Student: The target is an HTH merR-type domain-containing protein from Rhodobacterales. Its site combines helices, strands and loops, with both hydrophobic and polar side chains. The binder is a nanobody, numbered sequentially rather than by an antibody scheme.

Target sequence: MSKHPPITAERFDQTFMATEKLWGLEAIAAACGVSVQTVRRWHRQGLAPITKPDGKRFFAFRSEIINWLKGN

Starting nanobody: QVQLVESGGGLVQPGGSLRLSCVDSRSLSDVLLANWYRQAPGKERELVAALFSRGNTIYADSVKGRFTISRDNAKNTVYLQMRDLKPEDTAVYYCNLARRSLGVPPPWGQGTQVTVSS

How do they meet?

Tutor: Every structure here is predicted, and every outcome comes from a computed assessment of the interface, not a measurement. In the binder's CDR1, L32 rests on target W68 and L33 on target P49. In CDR2, F52, S53, R54 and N56 gather around target E64, while I58 lies against target P53 and F59. The binder's framework L47 meets target T51 and P53.

Student: Binder L33 touches target P49. What does L33M do?

Tutor: It gives a better predicted binder than the start and becomes the best design so far. M33 keeps P49 and adds target I50, while binder I58 gains target F61. The unbranched, flexible methionine may fit this surface more easily.

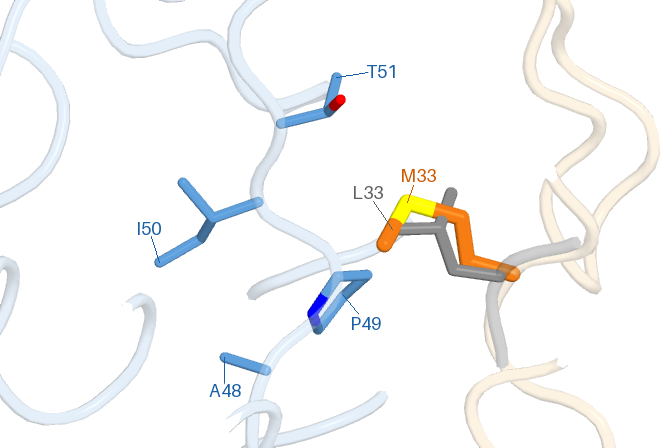
L33M beside target P49 and I50, with the old side chain gray, the new one orange and target residues blue. Here and below, any dashes link polar atoms that lie close in one sampled model; only those that persist from model to model count as bonds in the text.

Student: Binder N56 lies on target F61 and hydrogen-bonds to E64. R100, in CDR3, touches target N72 and bonds to its backbone. What about N56H/R100H?

Tutor: That is a poorer predicted binder than the best design so far, so neither mutation stays. H56 bonds to target E20 and E64 and keeps F61, but H100 only grazes W68 and N72, and binder R54 loses its packing against target S63. Losing arginine's reach may outweigh the added bond, though the two effects cannot be separated.

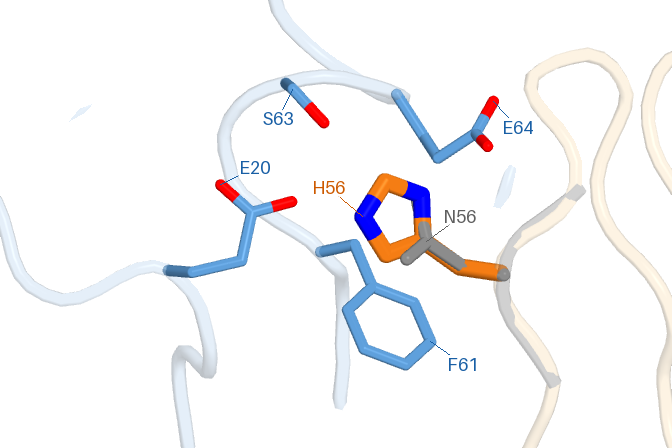
N56H with target E20, F61, S63 and E64.

Student: Binder I58 now sits among target W23, P53, F59 and F61. How does I58Y fare?

Tutor: It is a far poorer predicted binder, and isoleucine stays. Y58 keeps only W23 and P53. Binder M33 also loses target I50, and binder P105 loses target Q45. The large ring probably fits this hydrophobic patch badly.

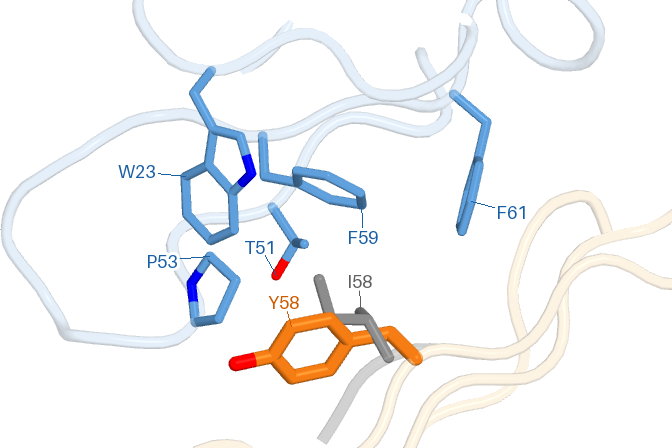
I58Y with target W23, P53, F59 and F61.

Student: Binder F52 contacts target P49, F61 and E64, and N56 shares the latter two. What happens with F52I/N56H?

Tutor: The pair makes a far poorer predicted binder and is dropped. No reliable pose emerges, so there are no new contacts to read. The phenylalanine ring may be an important support, but this variant does not isolate it.

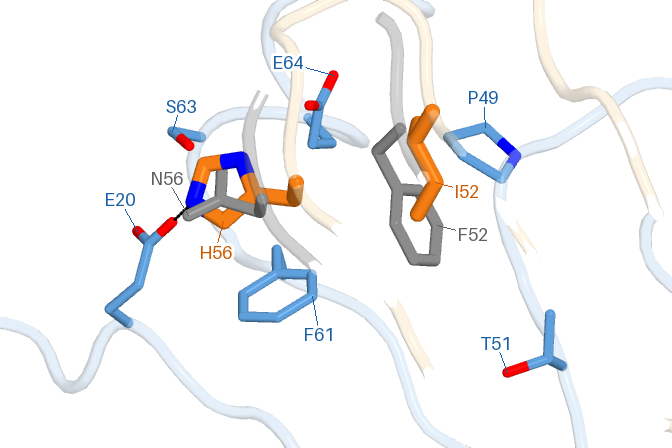
F52I/N56H with target P49, F61 and E64.

Student: Binder S53 hydrogen-bonds to target E64, which G55 only brushes. And S53R/G55R?

Tutor: This is a better predicted binder, and both mutations join M33 in the best design so far. R53 makes a backbone hydrogen bond with E64 and reaches target N72, against which binder R100 stops packing. R55 still just brushes E64. Positive charge near that glutamate may help, as may the N72 contact, but neither arginine can take sole credit.

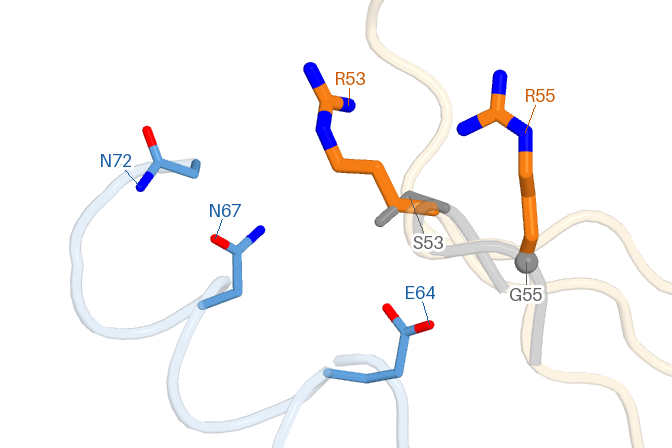
S53R/G55R with target E64, N67 and N72.

Student: In CDR3, binder L102 grazes target L47. What comes of L102F?

Tutor: Predicted binding is about the same, so leucine remains. F102 also grazes that residue, probably too lightly for the ring to matter.

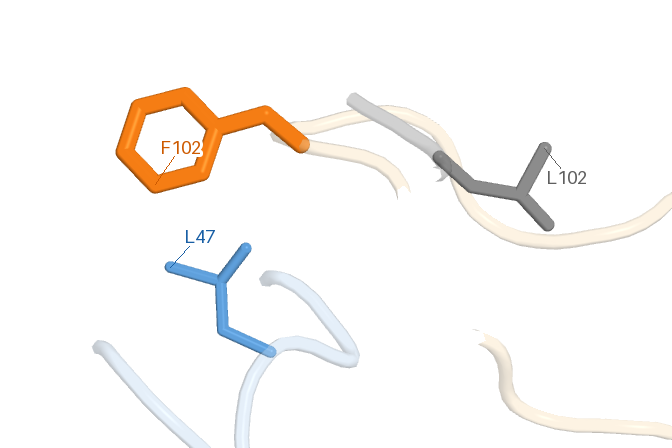
L102F near target L47, with the two designs overlaid.

Student: Binder R99 has no stable target contact. R100 now lies against target W68 and G71 and bonds to the backbones of W68 and N72. What does R99L/R100T do?

Tutor: The result is a far poorer predicted binder, so both arginines stay. Neither new residue holds a contact, and binder R53 loses target N72, although binder L32 gains target A48 and P49. Losing R100's bonds is a plausible cause, but R99 could matter indirectly.

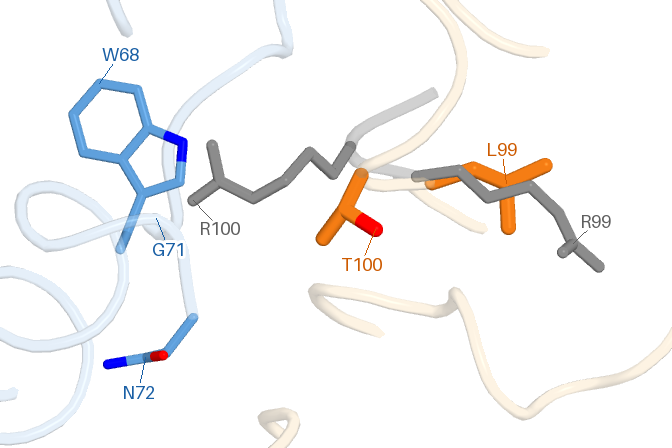
R99L/R100T with target W68, G71 and N72.

Student: Binder L32 rests on target W68. How about L32F?

Tutor: It yields a better predicted binder and is carried into the best design so far. F32 keeps W68 and spreads across target L47, A48 and P49. Binder N56 gains a backbone hydrogen bond with target E64, while binder R100 loses its bond to target N72. The broad ring likely bridges the tryptophan and the neighboring hydrophobic loop.

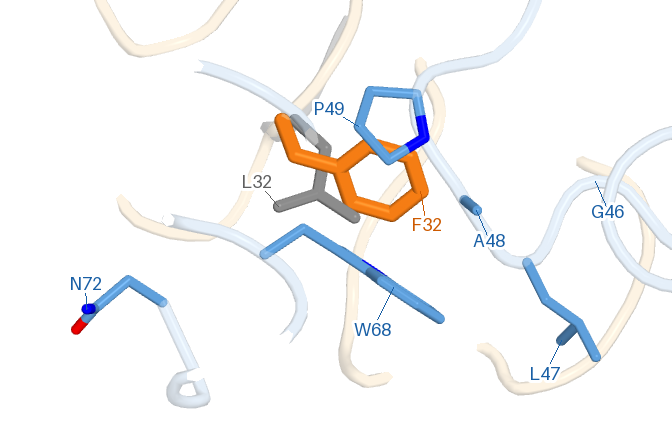
L32F with target L47, A48, P49 and W68.

Student: Binder A98 makes only glancing contact with target G46. What follows from A98S?

Tutor: A far poorer predicted binder, so alanine is kept. The variant cannot be placed on the target with confidence. A hydroxyl might disturb the base of CDR3, but the contacts do not explain so large an effect.

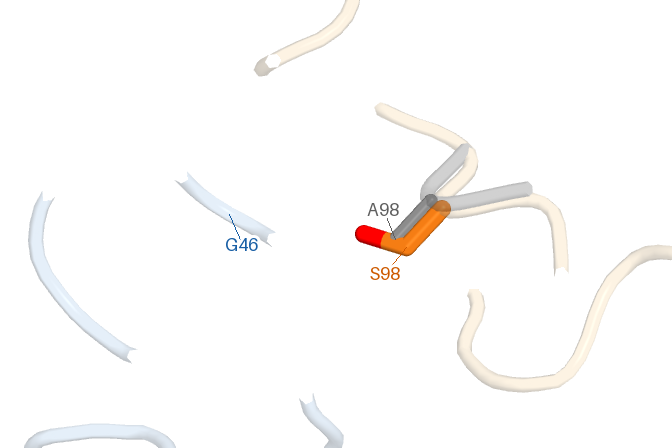
A98S near target G46, with the two designs overlaid.

Student: Binder R100 still touches target W68 and G71 and bonds to the W68 backbone. What about R100G?

Tutor: Glycine makes a poorer predicted binder and is not adopted. It holds no lasting contact, and binder N56 loses its backbone bond with target E64. This single mutation suggests that the arginine side chain contributes, though glycine may also loosen the loop.

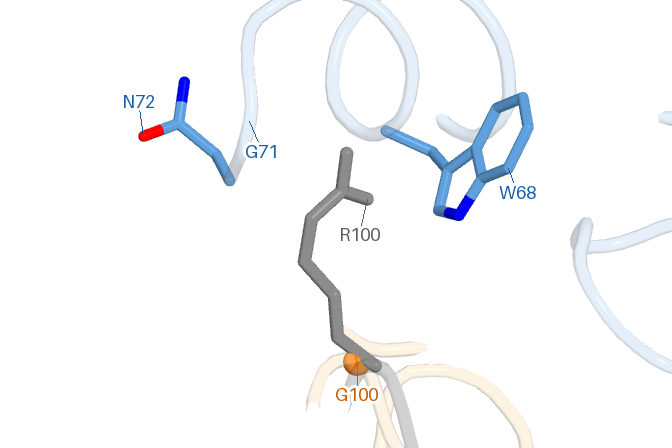
R100G with target W68, G71 and N72.

Student: Binder P106 skims target G46. How does P106Q compare?

Tutor: It is about as good a predicted binder, and proline remains. Q106 has no persistent contact, so the light touch on G46 seems dispensable.

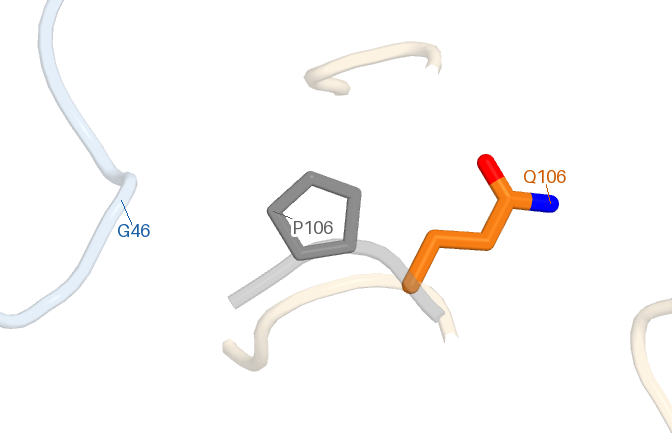
P106Q near target G46.

Student: And P106L, replacing that same proline beside target G46?

Tutor: That variant is a far poorer predicted binder and is set aside. L106 has no persistent contact either, but the nanobody takes a different pose. Since glutamine is tolerated, losing proline cannot be the whole reason. Leucine may favor another loop arrangement, though the contacts leave this open.

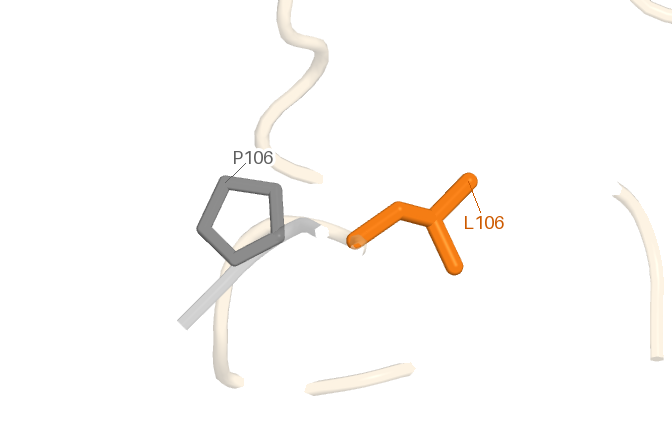
P106L, with the two designs overlaid.

Student: Binder R53 and R54 each make a backbone hydrogen bond with target E64. R53 also touches target N72, and R54 lies along target S63, E64 and N67. What does R53H/R54W do?

Tutor: It produces a far poorer predicted binder, so the arginines stay. W54 covers the same three residues, but H53 disengages and both backbone bonds disappear. Binder N56 loses its bond to target S63 and its backbone bond with E64, and binder R100 no longer packs against target W68. Together, the mutations appear to unravel the polar network around E64.

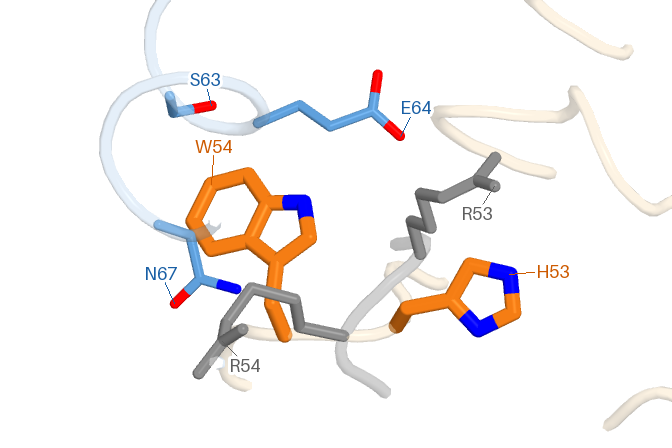
R53H/R54W with target S63, E64 and N67, with the designs overlaid.

Student: Returning to binder R100, against target W68 and G71, what happens with R100Q?

Tutor: It is a far poorer predicted binder and is dropped. The pose changes, with Q100 bonding to the backbone of target P49 and making a backbone bond with target T51. These bonds belong to a different arrangement and apparently do not make up for arginine's hold near W68.

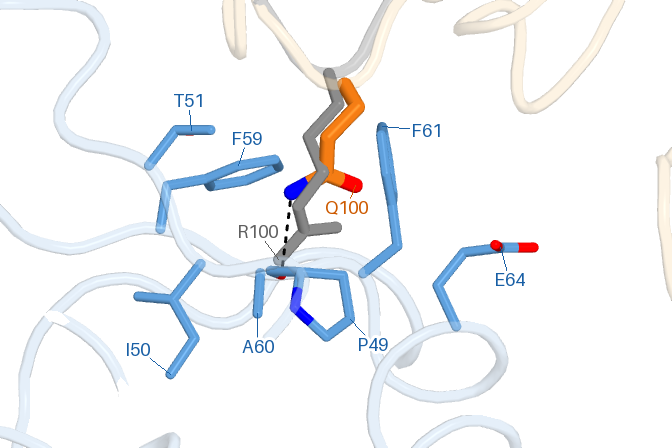
R100Q with target P49, T51 and F61, with the designs overlaid.

Student: What about I58F, where the binder's isoleucine meets target W23, P53, F59 and F61?

Tutor: Phenylalanine gives a poorer predicted binder, so I58 stays. F58 keeps the first three but loses F61, although binder R100 regains its bond to the target N72 backbone. Both rings tried here lose F61, suggesting that the compact, branched shape fits best. Tyrosine's hydroxyl may account for its larger penalty.

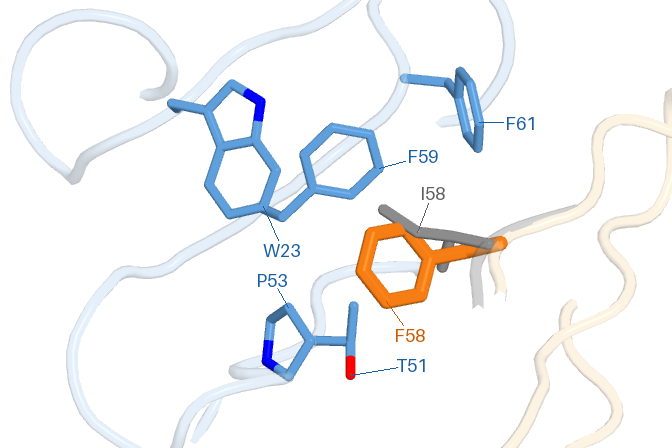
I58F with target W23, P53, F59 and F61.

Student: Binder R53 contacts target E64 and N72, and R100 contacts target W68 and G71. How does R53P/R100S fare?

Tutor: This pair is a far poorer predicted binder and is not kept. In an altered pose, the new proline has no stable contact, while S100 makes a backbone bond with target T51 and touches F61. Proline cannot donate a backbone hydrogen bond and serine lacks arginine's reach, so either could contribute.

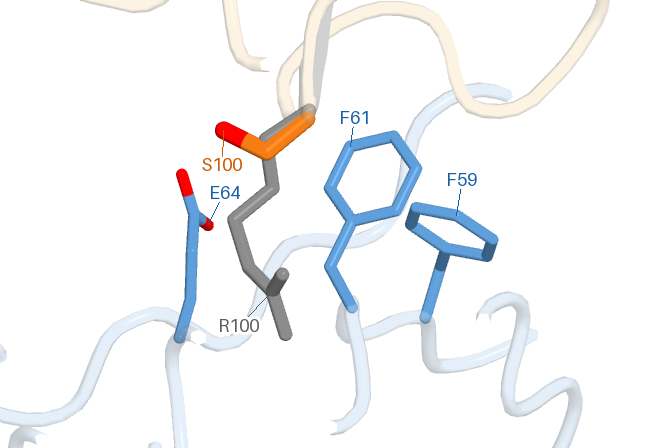
R100S with target F59, F61 and E64, with the designs overlaid.

Student: Binder R54 runs along target S63, E64 and N67, with a backbone bond to E64. What does R54K change?

Tutor: Predicted binding is essentially unchanged, and arginine remains. K54 preserves all those contacts, and binder R100 regains its bond to the target N72 backbone. Either long, positive side chain seems to serve.

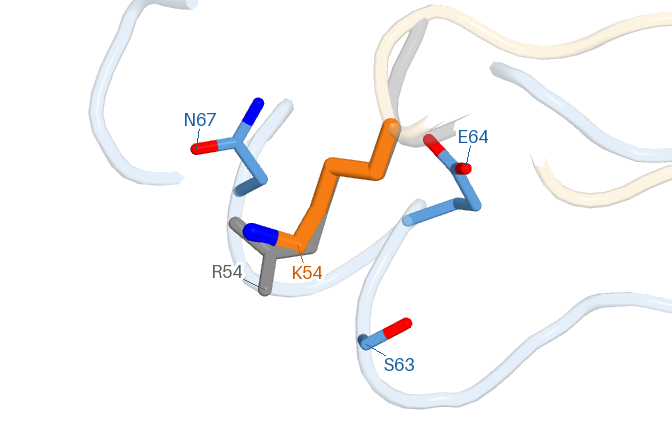
R54K with target S63, E64 and N67.

Student: Which design is best overall?

Tutor: The one carrying L32F/L33M/S53R/G55R. It is a far better predicted binder than the start, and its interface is modelled with confidence.

Final nanobody: QVQLVESGGGLVQPGGSLRLSCVDSRSLSDVFMANWYRQAPGKERELVAALFRRRNTIYADSVKGRFTISRDNAKNTVYLQMRDLKPEDTAVYYCNLARRSLGVPPPWGQGTQVTVSS

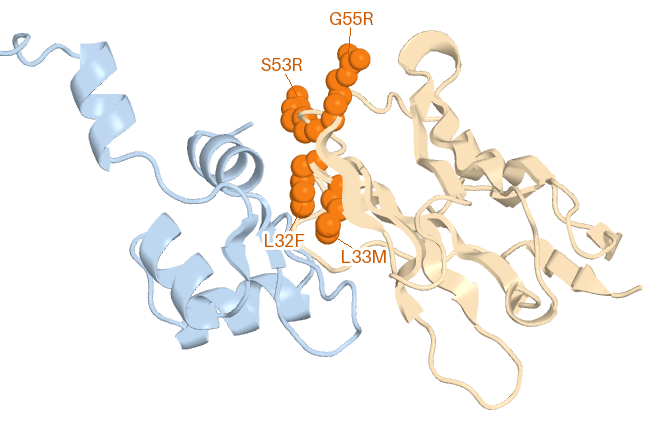
The whole final complex, with the target pale blue, the binder pale orange and side chains that differ from the start as orange spheres.

Student: So what does this target want from a binder?

Tutor: The predictions favor closely fitted hydrophobic contacts beside a polar network. On the binder, that means phenylalanine at 32, spanning target P49 and W68, flexible methionine at 33 against P49, and branched isoleucine at 58 among target W23, P53, F59 and F61. Binder F52, L47 and P105 add packing, though none is tested alone.

Around target E64, they favor hydrogen bonds from binder positions 53, 54 and 56, with arginines at 53 and 55 supported as a pair, and arginine or lysine at 54. At binder position 100, arginine reaching the target W68 backbone fares better than glycine or glutamine.

They disfavor aromatic rings at binder position 58, the F52I/N56H and R53H/R54W pairs, and every tested variant that replaces R100. They also count against A98S and P106L, so even binder residues that hardly meet the target need care.